# Substitutions in a nanobody against a Flammeovirga lipoyl domain protein

## The starting design

The target is a lipoyl domain-containing protein from Flammeovirga, and the binder is a 124-residue nanobody. Every structure and outcome here comes from computation, and none is a laboratory measurement.

Target sequence: MIGKLLKSIFGTGDDTKIEERPKRTNYHRNEPPSTIIMPRISDDITSCKIVEWKIKVGDKIDVGSIVAEVDTNKATFEIESYEFGTVLHITNKKEIDIDEMMCIIGNPDDDISPLLND

Starting nanobody: QVQLQESGGGLVQAGGSLRLSCAASGRTFRIAAMGWFRQAPGKEREFVAAVRWSGGSTYYADSVKGRFTISRDNAKNTVFLQMNSLKPEDTAVYYCAGANVISSLRSQDIYLYWGKGTQVTVSS

The predicted pose of the binder on its target:
Amino acid sequence: MIGKLLKSIFGTGDDTKIEERPKRTNYHRNEPPSTIIMPRISDDITSCKIVEWKIKVGDKIDVGSIVAEVDTNKATFEIESYEFGTVLHITNKKEIDIDEMMCIIGNPDDDISPLLND
Amino acid sequence: QVQLQESGGGLVQAGGSLRLSCAASGRTFRIAAMGWFRQAPGKEREFVAAVRWSGGSTYYADSVKGRFTISRDNAKNTVFLQMNSLKPEDTAVYYCAGANVISSLRSQDIYLYWGKGTQVTVSS
């Protein structure tokens, strides 16, 4: 279901617009590690359940890579990364509040301890 | 925390062209997609076009495909709608919208941020 919907969304009604850029070859960041947070979707949604993580710790990802499929009482949708780099941590929570950390992206040697203090 | 401001609307004769702009300000780095919707008097708001922020994929309603082009300028956090070959049925208030998630970009329900709209009037 969601997979066919995602292909329709990305392909539009005009499948000739599918992106063909080569994958990133250098995932080294010149910035500190960053979090991907559960985004605000609408005013009445306060949390989302993880249906499926699309990443694992150690993965190299780019801006626009799908991080997770999530569900609300209204719909399912996919969360994109707004960072490139290496996945350093993924929360073990099954339901994540809006604005809570989902995962941490950085360089393999980064210290992420400050980002894990709740 | 994101504000959207449309510009470029106005009155134009059928067959003419207009270019709408939508400037985004605030915490724009989390926007996954931006789009244009329109609403004629007494009608429901309907999808016009959308662009995915990453990769630039574009999506169009069938009624505007081939006539309208959506584009973006990442450096200025601005999205544009080039409207060519305008018809009287294109008359509407045009709204810019922004979403933080990817799902059906044609559905207004995923768009969290909305501009106040700009009037486009196409005369015969």
């Amino acid at each position: 279901m969601i997979g066919k919907l995602l292909k329709s969304i990305f392909g539009t009604g005009d499948d000739t617009k599918i992106e063909e850029r080569p994958k990133r070859t250098n995932y080294h960041r010149n910035e500190p590690p960053s979090t991907i947070i559960m985004p605000r979707i609408s005013d009445d949604i306060t949390s989302c359940k993880i249906v499926e993580w699309k990443i694992k710790v150690g993965d190299k990802i780019d801006v626009g890579s799908i991080v997770a499929e999530v569900d609300t009482n209204k719909a399912t949708f996919e969360i994109e990364s707004y960072e490139f780099g290496t996945v350093l941590h993924i929360t073990n929570k099954k339901e994540i509040d809006i604005d809570e950390m989902m995962c941490i992206i950085g360089n393999p040697d980064d210290d992420i301890s400050p980002l894990l203090n709740d | 925390q994101v504000q959207l401001q449309e510009s470029g609307g106005g009155l134009v004769q059928a067959g003419g062209s207009l270019r709408l702009s939508c400037a985004a300000s605030g915490r724009t780095f989390r926007i996954a997609a931006m789009g244009w919707f329109r609403q004629a008097p007494g009608k429901e708001r309907e999808f016009v076009a959308a662009v995915r922020w990453s990769g630039g994929s574009t999506y169009y309603a069938d009624s505007v495909k081939g006539r309208f082009t959506i584009s973006r300028d990442n450096a200025k956090n601005t999205v544009f709608l080039q409207m060519n070959s305008l018809k009287p049925e294109d008359t509407a208030v045009y709204y810019c919208a922004g979403a933080n998630v990817i799902s059906s970009l044609r559905s207004q329900d995923i768009y969290l941020y909305w501009g106040k709209g700009t009037q486009v009037t196409v005369s015969s």

Numbering runs sequentially along each chain, without an antibody scheme. In CDR1, Phe29 and Arg30 rest on target Tyr82, with Arg30 also reaching Ile37. In CDR2, Arg52 meets target Phe10 and Gly64 and forms a salt bridge with Glu80, while Ser54 holds target Val63. CDR3 covers the target's Pro39–Ser42 loop and Phe77 and runs alongside Glu80.

All substitutions are in the binder, and each candidate is built from and compared with the best design so far.

## Tyr59→Ala + Arg106→Ser + Leu112→Asp

This candidate is predicted to bind worse, and no reliable placement emerges. Binder Tyr59 (CDR2) and Arg106 (CDR3) only graze the target, whereas Leu112 (CDR3) lies against target Arg40, Ile41 and Ser42. A carboxylate may suit that partly hydrophobic spot poorly, though any of the three could be responsible.

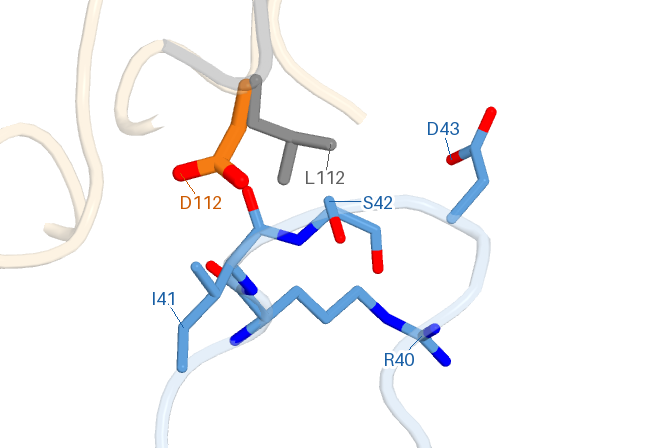
Leu112→Asp, overlaid on the earlier pose by target Arg40, Ile41 and Ser42, with the old side chain gray, the new one orange and target residues blue. Each close-up shows one of several predicted models, with close polar atoms joined by dashes; the discussion ignores those that don't recur across predictions.

## Asn100→Ser + Ser104→Asp

Predicted binding is essentially unchanged, and the starting design stays. In CDR3, Ser100 keeps asparagine's contact with target Pro39 but loses the hydrogen bond to the Arg40 backbone. Position 104 has no consistent partner either way, and binder Arg30 leaves target Tyr82.

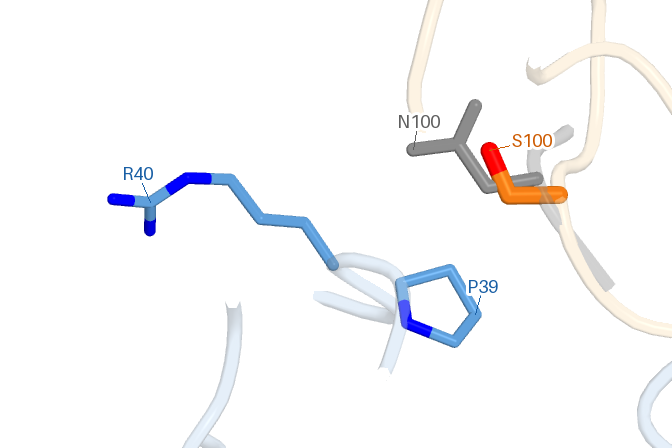
Asn100→Ser beside target Pro39 and Arg40.

## Thr58→Asn + Leu105→Trp + Leu112→Gln

Together these are predicted to weaken binding, leaving the pose uncertain. Binder Thr58 (CDR2) and Leu105 (CDR3) have little or no contact to lose. A second polar replacement for Leu112 hints that target Ile41 prefers a hydrophobic neighbor, although the bulky tryptophan could also interfere.

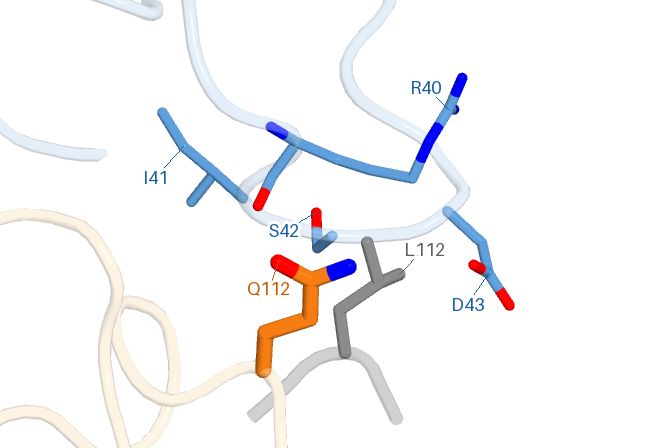
Leu112→Gln near target Arg40, Ile41 and Ser42.

## Thr58→Ser + Asn100→Glu + Ile110→Tyr

The candidate is predicted to bind better, and all three substitutions carry forward. In CDR3, Ile110 only brushes target Ile41, but the larger tyrosine covers both Ile41 and Phe77. Glu100 keeps the backbone hydrogen bond to target Arg40 and leans on that residue instead of Pro39, bringing opposite charges together. Either change could help, while Ser58 stays peripheral.

Elsewhere, binder Ser54 trades its hydrogen bond to target Val63 for one to Glu80, and binder Arg30 leaves target Ile37 and Tyr82.

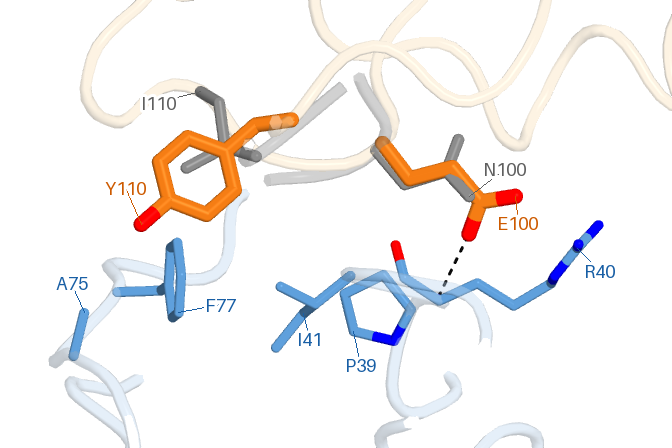
Asn100→Glu and Ile110→Tyr with target Arg40, Ile41 and Phe77.

## Phe29→Leu + Val101→Phe

Predicted binding is far worse, with no dependable pose. Binder Phe29 sits against target Ile37 and Tyr82, and Val101 (CDR3) fits among target Pro39, Ile41 and Phe77. Both replacements are hydrophobic, so shape is the likely problem: leucine lacks the flat ring, and phenylalanine may overfill valine's space.

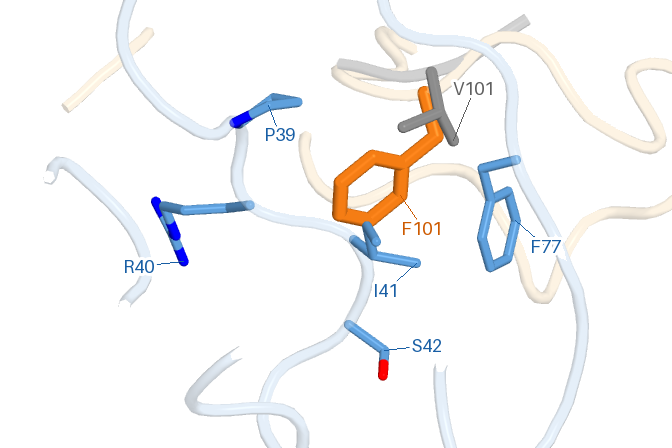
Val101→Phe, overlaid on the earlier pose among target Pro39, Ile41 and Phe77.

## Glu100→Asp + Ile102→Val

This pair is predicted to weaken binding sharply, and the binder has no trustworthy placement. Each CDR3 side chain loses a single carbon. That may compromise Glu100's hold on target Arg40, Ile102's contact with target Glu80, or both.

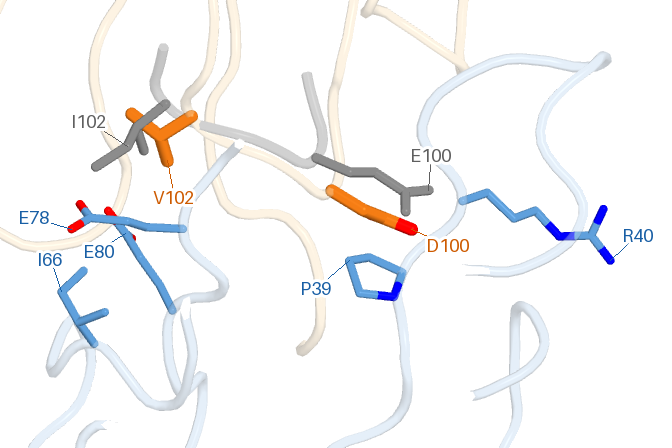
Ile102→Val and Glu100→Asp near target Arg40 and Glu80.

## Ser54→Glu + Ser57→Tyr

These CDR2 substitutions are predicted to bind worse. Glu54 touches target Val63 and Gly64 but lacks serine's hydrogen bonds to Arg21 and Glu80, and the nearby Glu80 may repel it. Tyr57 leans on target Lys17, where serine only skims Ile18. The pose shifts, and binder Arg52 loses its hydrogen bond to the target's Gly64 backbone.

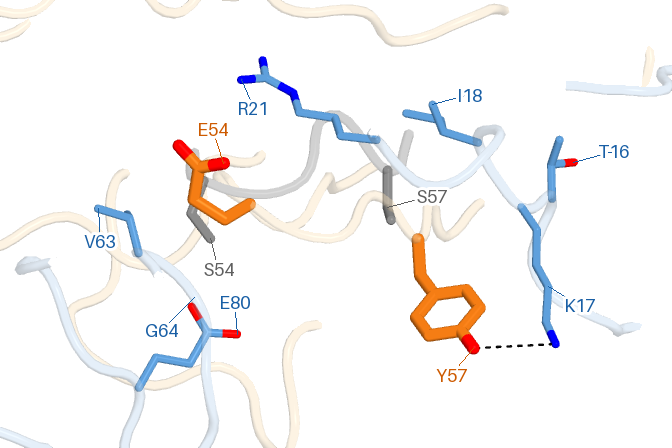
Ser54→Glu and Ser57→Tyr with target Lys17, Val63, Gly64 and Glu80.

## Ser57→Glu + Ile102→Leu

This combination is predicted to strengthen binding and becomes the best design so far. The longer Glu57 reaches target Leu6 and Ile18, presumably through its carbon stem, and Leu102 adds target Ile9 to its Glu80 contact.

Binder Leu105 now rests on target Ile9, and their backbones share a hydrogen bond. Binder Arg106 gives up a salt bridge with target Asp15 and bonds to the Phe10 backbone. Closer engagement of the target's N-terminal helix plausibly explains the gain.

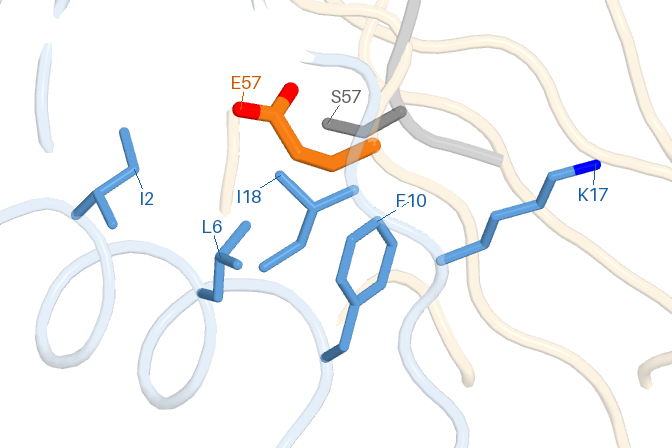
Ser57→Glu near target Leu6, Phe10 and Ile18.

## Arg30→Gln + Ser58→Ile

A large loss of binding is predicted. Binder Arg30 by now forms a salt bridge with target Asp99, which neutral glutamine gives up for contacts with Ile37 and Tyr82. Ile58 loses serine's backbone hydrogen bond with target Lys17. Binder Arg106 also loses its bond to target Phe10, and binder Arg27 approaches the like-charged target Arg40, so several causes are possible.

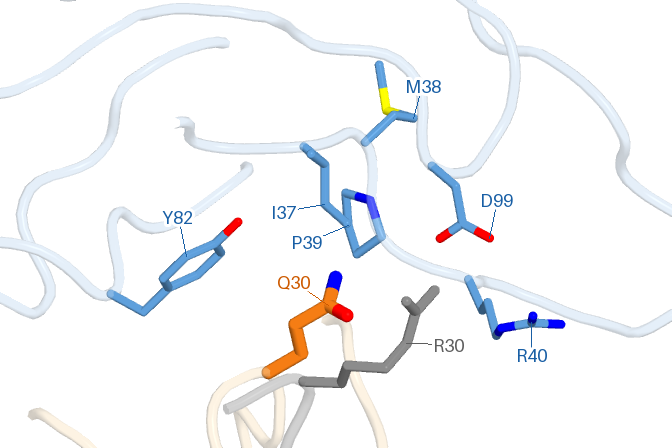
Arg30→Gln with target Ile37, Tyr82 and Asp99.

## Phe29→Val + Tyr113→Asn

This candidate is predicted to bind much worse. Val29 loses target Ile37 and hardly reaches Tyr82, while position 113 (CDR3) only grazes target Arg40 before and after. A new salt bridge from binder Glu100 to that arginine does not compensate. As with leucine, the missing ring at 29 is a likely cause.

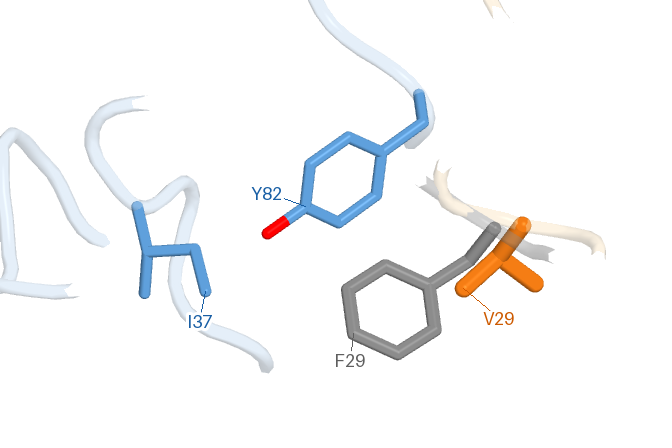
Phe29→Val beside target Ile37 and Tyr82.

## Arg30→Lys + Gly55→His + Val101→Tyr

Binding is predicted to weaken greatly. Lys30 preserves the salt bridge with target Asp99 but sits near the positive Arg40. His55 (CDR2) gains contact with target Arg21 and Gly64. Tyr101 keeps target Ile41 and Phe77 but loses Pro39.

Binder Tyr110 and Leu112 both leave target Ile41, and binder Leu105 loses its backbone bond with target Ile9. This suggests that a ring at 101 crowds CDR3.

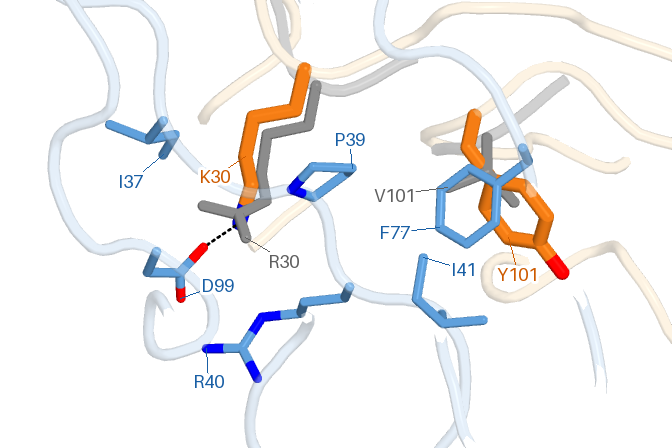
Val101→Tyr and Arg30→Lys with target Pro39, Arg40, Ile41, Phe77 and Asp99.

## Ser54→Thr + Tyr59→Phe + Leu102→Ile

These conservative substitutions are predicted to weaken binding. Thr54 touches target Val63 and Gly64 but, despite its hydroxyl, loses the hydrogen bond to Glu80. Phe59 keeps tyrosine's contact with target Phe10 but not Asp15. Ile102 retains leucine's partners, while binder Arg106 loses its bond to target Phe10. The missing polar contacts may account for the decline.

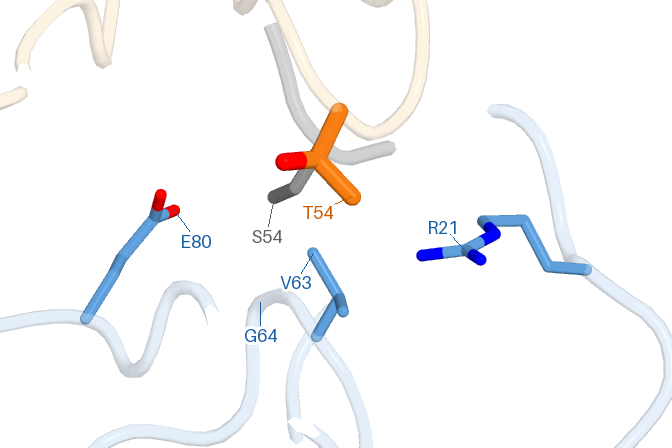
Ser54→Thr near target Val63, Gly64 and Glu80.

## Glu57→Ser + Ser58→Thr + Glu100→Asn

Restoring these three starting residues is predicted to make binding far worse, and the pose becomes uncertain. Glu57's contacts with target Leu6 and Ile18, Ser58's backbone bond with target Lys17 and Glu100's hold on target Arg40 are all at stake. Their individual contributions cannot be separated.

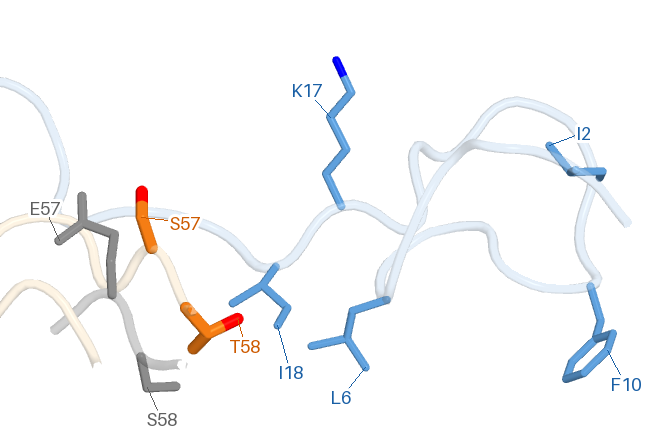
Glu57→Ser and Ser58→Thr near target Leu6, Lys17 and Ile18.

## Gly55→Thr + Tyr59→Gly

The pair is predicted to bind better and is kept. Thr55, like glycine, only brushes target Glu19 and Arg21, and Gly59 gives up most of tyrosine's contact with target Phe10 and Asp15. However, binder Glu57 moves from target Leu6 to Phe10, and binder Arg52 gains target Leu5 and Ile9. Removing the ring may let its neighbors settle against the helix.

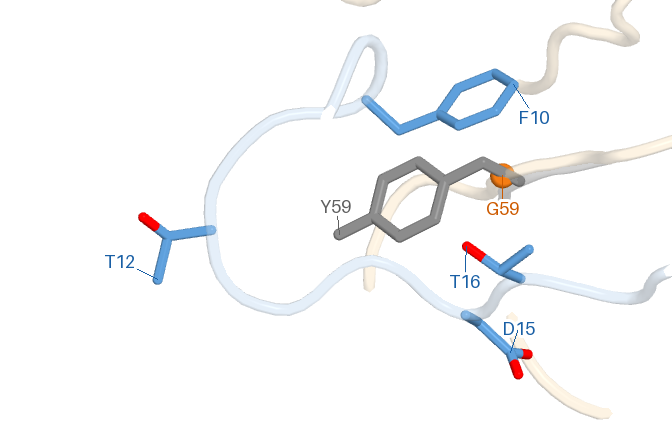
Tyr59→Gly beside target Phe10 and Asp15.

## Thr55→Ile + Tyr110→Glu

Weaker binding is predicted. Ile55 makes no lasting contact, and Glu110 keeps target Phe77 but loses Ile41, probably because a carboxylate covers hydrophobic surface poorly. Binder Arg52 also loses its contacts with target Leu5, Ile9 and Gly64.

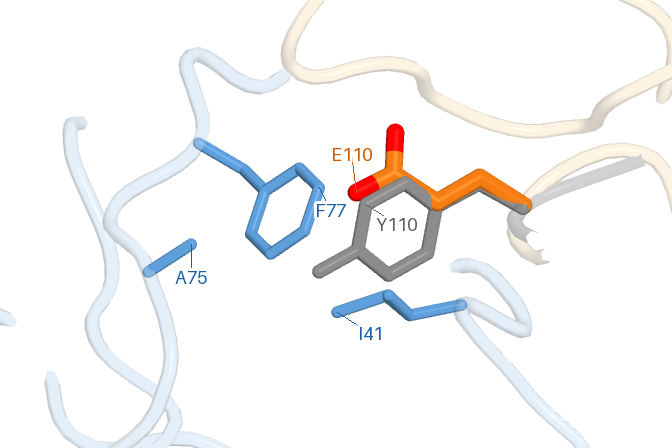
Tyr110→Glu with target Ile41 and Phe77.

## Ser103→Leu

This lone CDR3 substitution is predicted to strengthen binding and is adopted. Serine touches target Phe77, whereas leucine lies against Ala75 and may bury more nonpolar surface. The contacts explain the gain only partly, since binder Tyr110 leaves target Phe77 and binder Arg52 loses target Leu5 and its hydrogen bond to Gly64.

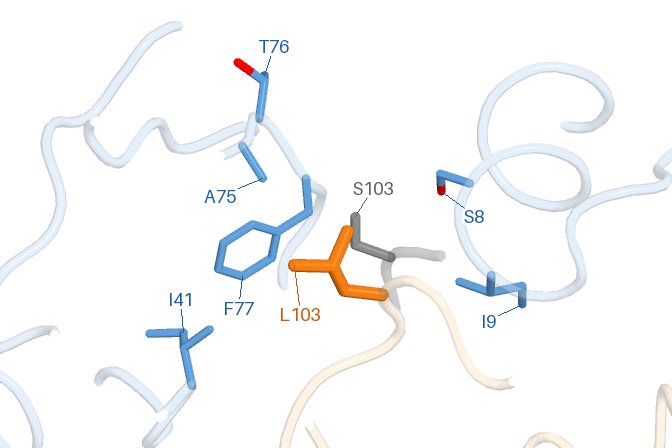
Ser103→Leu near target Ala75 and Phe77.

## The final design

The best design overall carries Gly55→Thr + Ser57→Glu + Thr58→Ser + Tyr59→Gly + Asn100→Glu + Ile102→Leu + Ser103→Leu + Ile110→Tyr. It is predicted to bind far better than the start, with a confidently modelled interface.

Final nanobody: QVQLQESGGGLVQAGGSLRLSCAASGRTFRIAAMGWFRQAPGKEREFVAAVRWSTGESGYADSVKGRFTISRDNAKNTVFLQMNSLKPEDTAVYYCAGAEVLLSLRSQDYYLYWGKGTQVTVSS

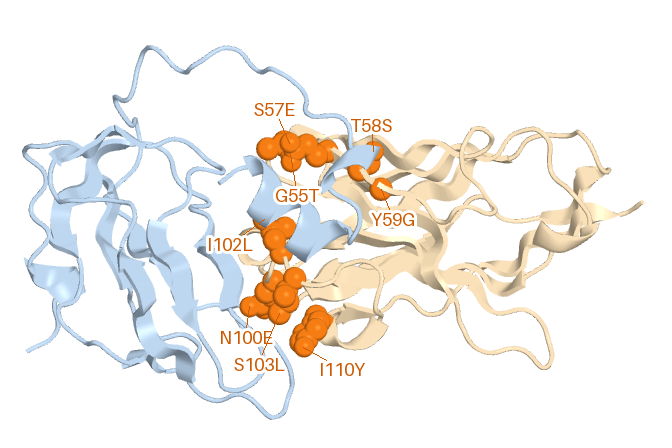
The final complex, with the target pale blue, the binder pale orange and side chains that differ from the start as orange spheres.

## What this target wants from a binder

The predictions favor a largely hydrophobic CDR3 linking the target's N-terminal helix to its patch of Pro39, Ile41 and Phe77. On the binder, that means a compact Val101 in the patch, Tyr110 over target Ile41, Leu112 beside target Arg40, and Leu102 and Leu105 on target Ile9. Leu103, against target Ala75, is the only substitution tested alone, so the other preferences are less certain.

Around this core, they favor aromatic Phe29 on target Ile37 and Tyr82, and Glu57 on target Phe10 with room left at binder position 59. The polar anchors pair binder Arg30 with target Asp99, Arg52 and the small Ser54 with target Glu80, Glu100 and Tyr113 with target Arg40, and Arg106 with the target's Phe10 backbone.

The changes to avoid, each seen only in combinations predicted to bind worse, are rings at binder position 101, smaller side chains at 29, larger ones at 54, polar residues at 112 and glutamate at 110.